Nanobody variants against an Intrasporangiaceae surface antigen

The target was a surface antigen from Intrasporangiaceae, possibly a single domain of it. The site was a helical surface with both nonpolar and polar side chains.

Target sequence: MCRGLGLGSSASAVCSAVRSLFGPLSIGGYRAGDSGDHGAGKAADIMVDNFAEGDAIAAFVMAHAGELNVKYVIWKQRIWHPGGGWKAMADRGSPTQNHYDHVHVSVN

Starting nanobody (VHH): EVQLVESGGGLVQPGRSLTLSCAASGFTVSSTFMGWYRQAPGKQRELVAAIVGETIVYADSVKGRFTISRDNAKNSIYLQMNSLRPEDTALYYCAALRLSELGGYWGQGTQVTVSS

Structure prediction before any mutation:
Amino acid sequence: MCRGLGLGSSASAVCSAVRSLFGPLSIGGYRAGDSGDHGAGKAADIMVDNFAEGDAIAAFVMAHAGELNVKYVIWKQRIWHPGGGWKAMADRGSPTQNHYDHVHVSVN
Amino acid sequence: EVQLVESGGGLVQPGRSLTLSCAASGFTVSSTFMGWYRQAPGKQRELVAAIVGETIVYADSVKGRFTISRDNAKNSIYLQMNSLRPEDTALYYCAALRLSELGGYWGQGTQVTVSS
């Protein structure tokens, strides 16, 4: 379901679950040379067409954070860690950098 | 063994209300991502409303008119649709996303037609 994205098993499970309910969304995965979670195959950037879609995806991932081995979620300029609430993030200067056009999921 | 059965669709005039129901079996709705989706002729299926845990999400086009709710005792979800418009005409599906099966479950759909 998510072949060719360079994802480890936990990030791949996130991708597969999201695509099965929300359709063939564009998802960014492994990034060669990236020193962070994308470079380790532990992150997925789930592109969305509207806020309701992103809200639903984030809610699903958060509700299953233990099973999906979630480290954190970023959506609409806020970050969420398991066991915590949403926390505001500093403005990074663009809608894309502030995560208004995708849901970022990092896994452990 | 997993089943989702929608009911409550019909033909109604603009401005009227309908309540859709979805009875689930084979799993517990209280711990599951549950959603209402719709597909109009010639359009792609779209999310209308979703509930998971205490989080509720609505499409912008239905905010303030539609309300999703969950009854854990009846293992069911509902969609109260008020102030219906012709553009709400669609086949409405109940859906559940269950991680253990790595996929979604869909009902057969219930038709809502809003017409004079």

All structures and binding outcomes here were computed, not measured. Numbering runs sequentially along each chain and follows no antibody scheme. Each round made replacements in the current lead, initially the starting nanobody.

1. S31T+F33L was evaluated for binding, and the prediction was strongly unfavorable. In the binder's CDR1, S31 had grazed target H64, while F33 had rested against target L21, F22, A56 and F60. The variant could not be placed reliably on the target. Losing an aromatic ring from that nonpolar patch was a plausible cause, though this round did not separate the replacements.

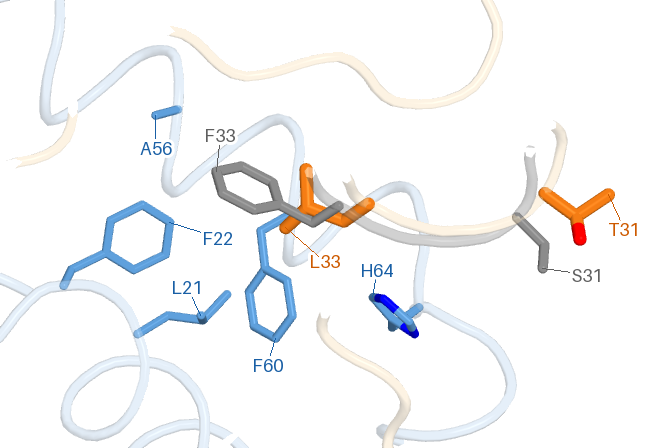
S31T+F33L near target L21, F22, A56, F60 and H64, with old side chains gray, new ones orange and target residues blue. Here and below, any dashes link polar atoms that lie close in one sampled model; a bond that most other predictions lack is treated as absent in the text.

2. L102P+G104E seemed, in the model, to hurt binding badly. Both CDR3 positions had lightly touched target S20, and the variant had no dependable pose. Proline restricts the backbone and glutamate adds bulk and charge where glycine had neither, so either may have disturbed the loop.

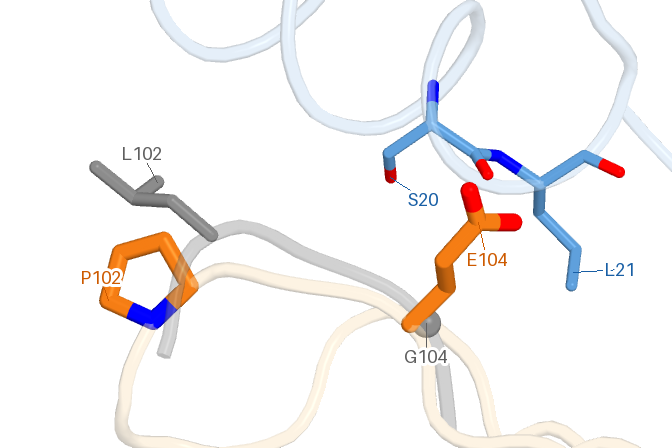
L102P+G104E laid onto the earlier design's pose, beside target S20 and L21.

3. For predicted binding, F33L alone was detrimental. The ring's contacts with target L21, F22, A56 and F60 gave way to an uncertain placement. Leucine is also nonpolar, which suggested that this patch needed the size or flat shape of phenylalanine as well.

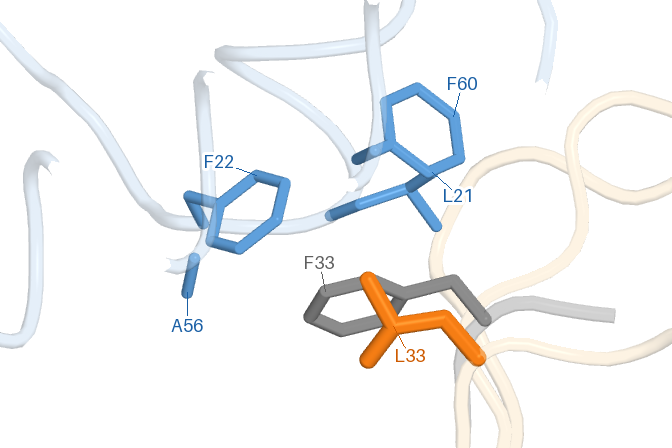
F33L beside target L21, F22, A56 and F60.

4. The G103A variant was compared with the current lead, and its predicted binding was better. This CDR3 position only brushed target S20 before and after, but neighboring G104 gained a backbone hydrogen bond to that serine, and binder V52 gained contact with target A63. Replacing a flexible glycine may have steadied the loop in a useful shape. G103A was carried forward.

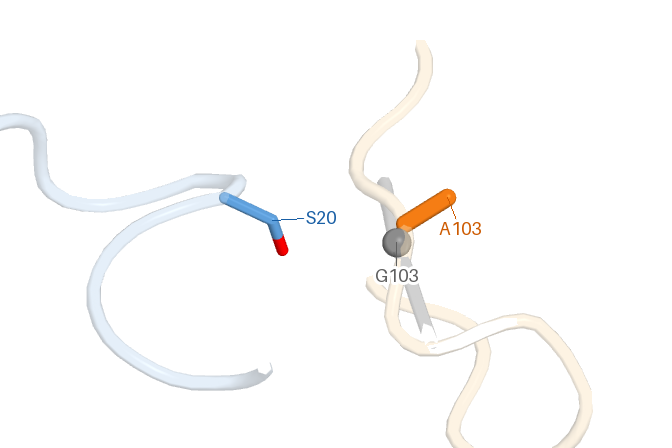
G103A beside target S20.

5. G53K+A103S: a better binder, as modeled. In CDR2, G53 had made no lasting contact, whereas K53 lay against target A63 and hydrogen-bonded to its backbone. Binder S103 skimmed target S20, as alanine had. The new contacts belonged to lysine, but that did not establish which replacement helped. Both entered the current lead.

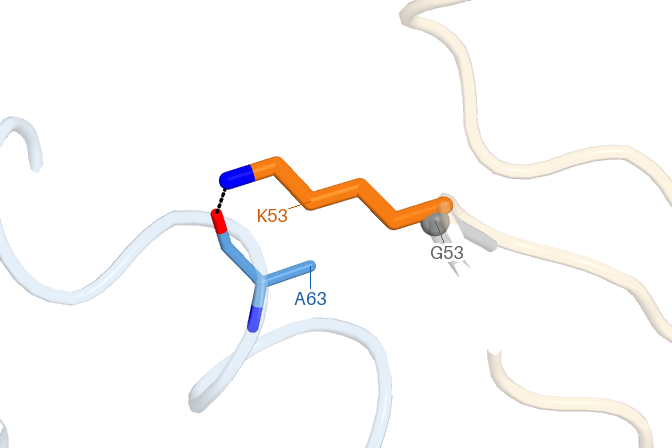
G53K beside target A63.

6. S31T+L99V was assessed, and the computed effect on binding was favorable. Binder T31 kept only a glancing contact with target H64. In CDR3, V99 retained leucine's contacts with target H64, E67 and L68 and added F60. Elsewhere, binder A95 met target L21, while binder L102 left target S16. The shorter, branched valine may have seated the loop more snugly, though its effect was not isolated. Both replacements were kept.

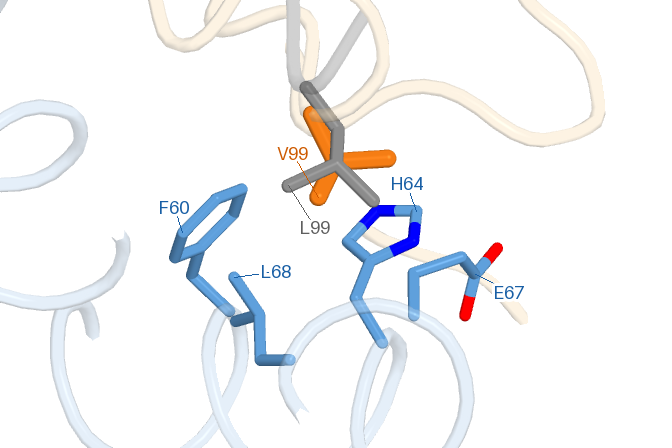
L99V beside target F60, H64, E67 and L68.

7. F33R appeared to hurt predicted binding severely. Phenylalanine had covered target L21, F22, A56 and F60, and no trustworthy pose emerged with arginine. Burying a long, charged side chain among those nonpolar residues was probably costly.

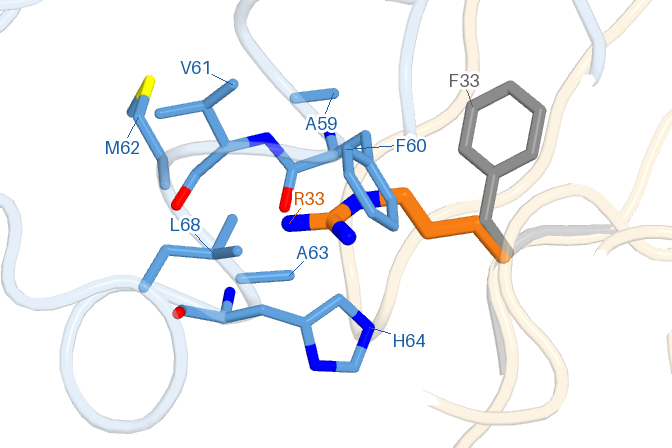
F33R laid onto the earlier design's pose, near target A59, F60, A63, H64 and L68.

8. For modeled binding, K53M was neutral. Methionine lost the hydrogen bond to the backbone of target A63 and only grazed that residue, suggesting that lysine's contacts contributed little. The current lead kept K53.

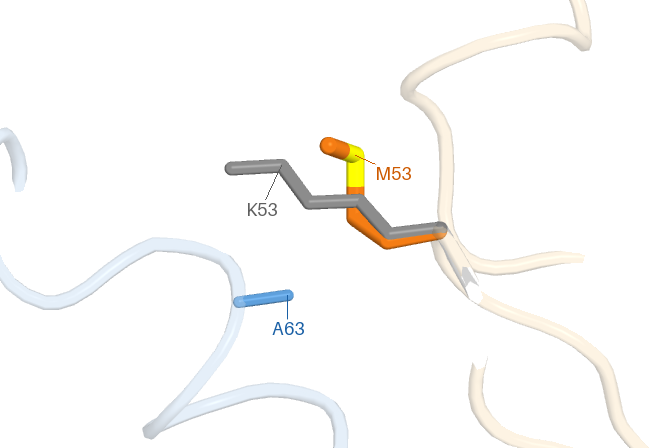
K53M beside target A63.

9. The A59D+L102K variant was set against the current lead, and its binding was predicted to be worse. Binder position 59, in CDR2, stayed at the fringe of target A52. K102 lay against target A13 and A17, as leucine had, but binder A95 lost target L21. A charge beside two alanines may have been a poor match, although the new aspartate could also have been responsible.

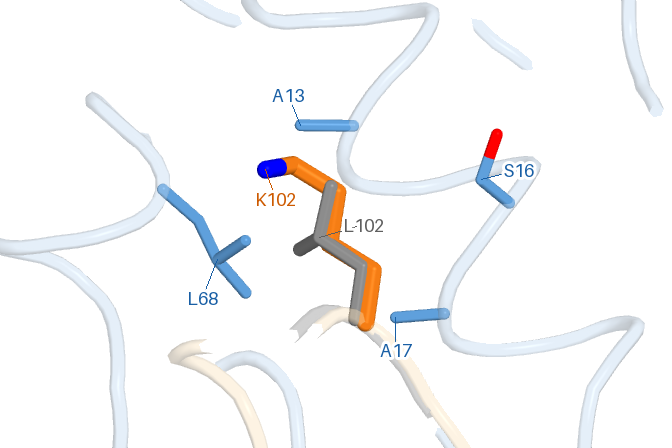
L102K beside target A13, S16, A17 and L68.

10. F33I+G104S: a much worse binder, by prediction. I33 held target F60 but lost L21, F22 and A56. S104 gave up the backbone hydrogen bond to target S20 and merely brushed S20 and L21. Binder V52 shifted from target A63 to A56 and F60, and binder L97 reached target F22. Binder Y37 lost target L21, and K53 lost its hydrogen bond to target A63. The neighbors seemed to move into space left by the ring without making up for the combined losses.

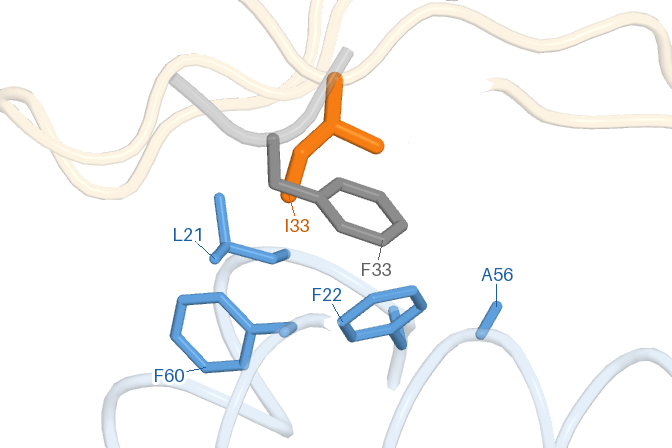
F33I beside target L21, F22, A56 and F60.

11. Y58H was evaluated, and the predicted effect was neutral. Either ring at this CDR2 position made only marginal contact with target A52, so there was probably little to gain or lose. The current lead retained Y58.

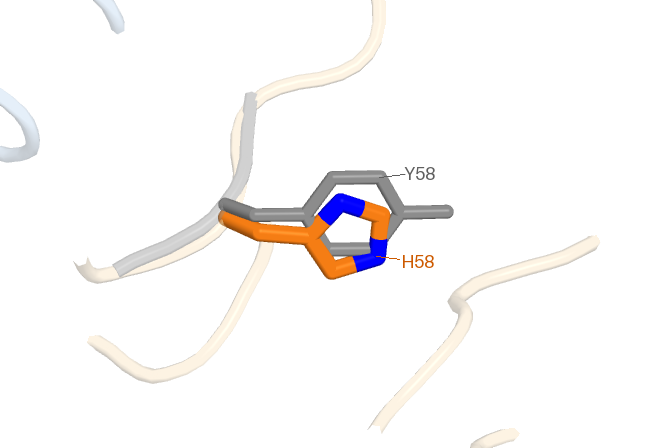
Y58H, with no target residue close enough to be drawn.

12. K53G+T55E seemed binding-neutral in the model. Glycine gave up lysine's contacts with target A63, and binder A95 lost target L21. In CDR2, E55 rested on target A59, as threonine had. Lysine again looked dispensable, although compensation by glutamate could not be excluded. Neither replacement was kept.

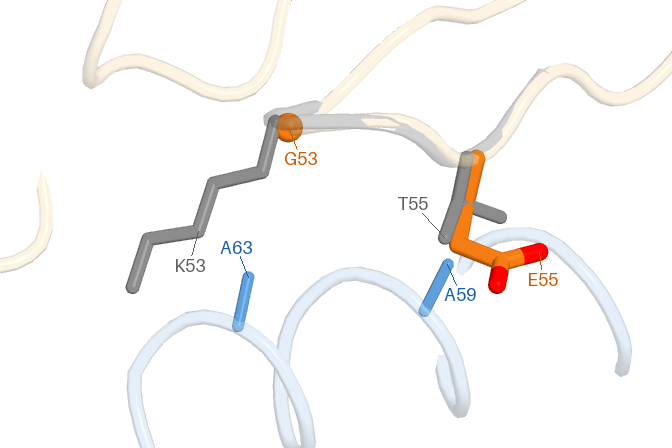
K53G+T55E beside target A59 and A63.

13. For computed binding, F33M+A59V was highly detrimental. M33 still reached target F22, A56 and F60, but not L21, while binder V59 made fuller contact with target A52 than alanine had. Binder V52 lost target A63, and binder A95 lost target L21. Flexible methionine may have been an incomplete substitute for the ring, but valine's share in the result was unknown.

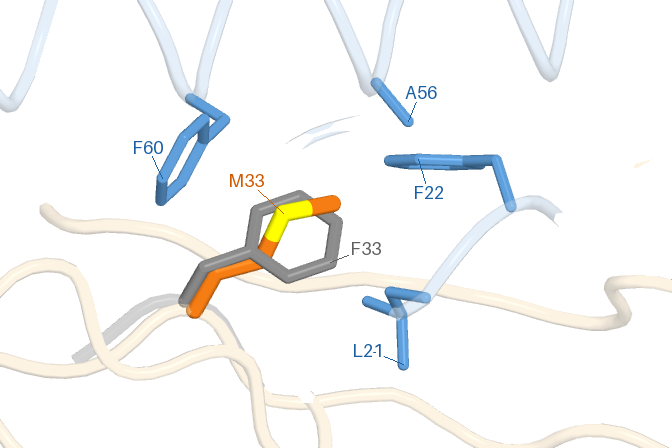
F33M beside target L21, F22, A56 and F60.

14. The F33L+K53G variant was compared with the current lead, and its expected binding was far worse. It removed both the ring on the target's nonpolar patch and the lysine at target A63, and its placement was unreliable. Rounds 3 and 12 pointed to F33L as the likelier cause.

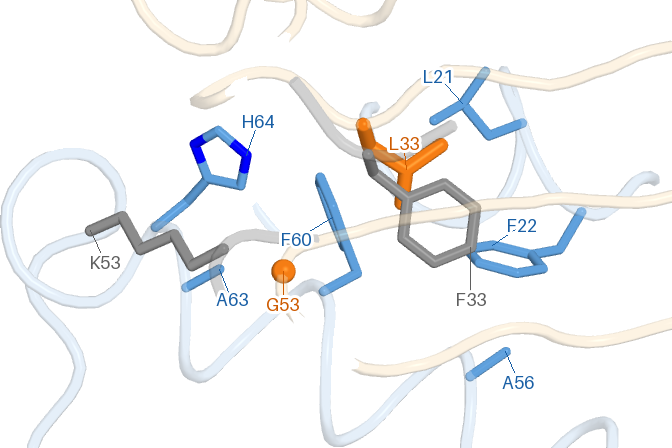
F33L+K53G beside target L21, F22, A56, F60, A63 and H64.

15. V57K: a far worse binder, as predicted. In CDR2, valine had sat against target A52 and D55, and the lysine variant found no convincing pose. The nearby aspartate might have offered a salt bridge, but the result suggested that this spot suited a compact, nonpolar side chain better.

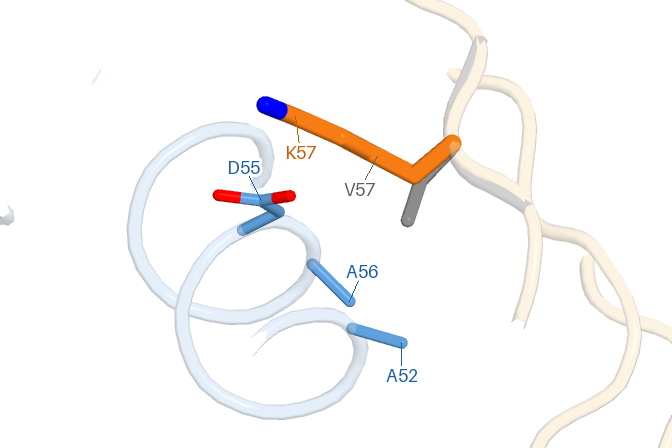
V57K laid onto the earlier design's pose, beside target A52, D55 and A56.

16. V52L+Y105L was assessed, and the binding prediction was strongly unfavorable. V52 in CDR2 had fitted against target A59 and A63, while Y105 in CDR3 had only skimmed target L21. The larger leucine at position 52 may have crowded the helix, but without a reliable pose or single replacements the cause stayed unresolved.

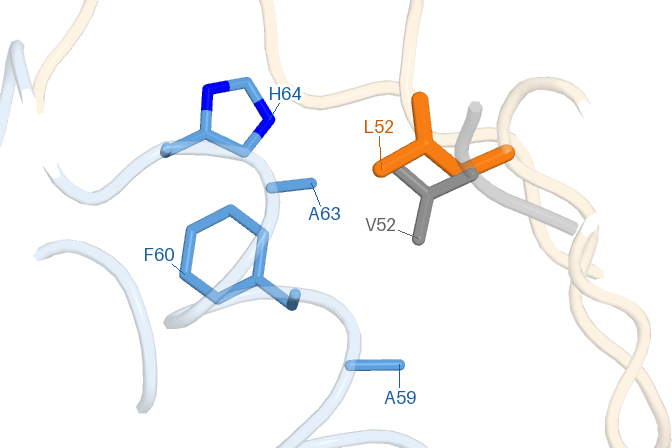
V52L beside target A59, F60, A63 and H64.

The best design overall was the lead from round 6, carrying S31T+G53K+L99V+G103S relative to the start. It was predicted to bind far better than the starting nanobody, and its interface was modeled with confidence.

Final sequence: EVQLVESGGGLVQPGRSLTLSCAASGFTVSTTFMGWYRQAPGKQRELVAAIVKETIVYADSVKGRFTISRDNAKNSIYLQMNSLRPEDTALYYCAALRVSELSGYWGQGTQVTVSS

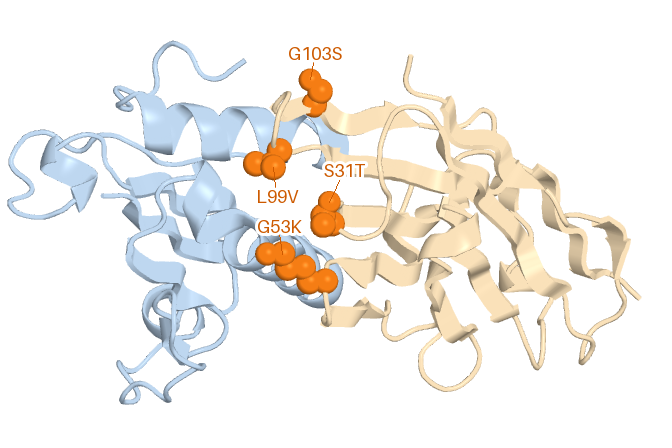
The final complex, with the target pale blue, the binder pale orange and side chains that differ from the start as orange spheres.

Against this target, the predictions favored a closely fitted nonpolar interface centered on binder F33, whose ring covered target L21, F22, A56 and F60. Binder Y37, A95, L97 and W106 joined it around target L21. The favored design had compact valines at binder positions 52, 57 and 99, and leucine at 102 against target A13 and A17. It also had a small residue other than glycine at 103, beside G104 and its backbone hydrogen bond to target S20. Binder positions 53, 55 and 58 appeared more tolerant.

The predictions argued against replacing F33, even with another nonpolar residue, and against lysine at 57. On the weaker evidence of paired replacements, they also discouraged enlarging V52 or G104 and putting proline or lysine at 102.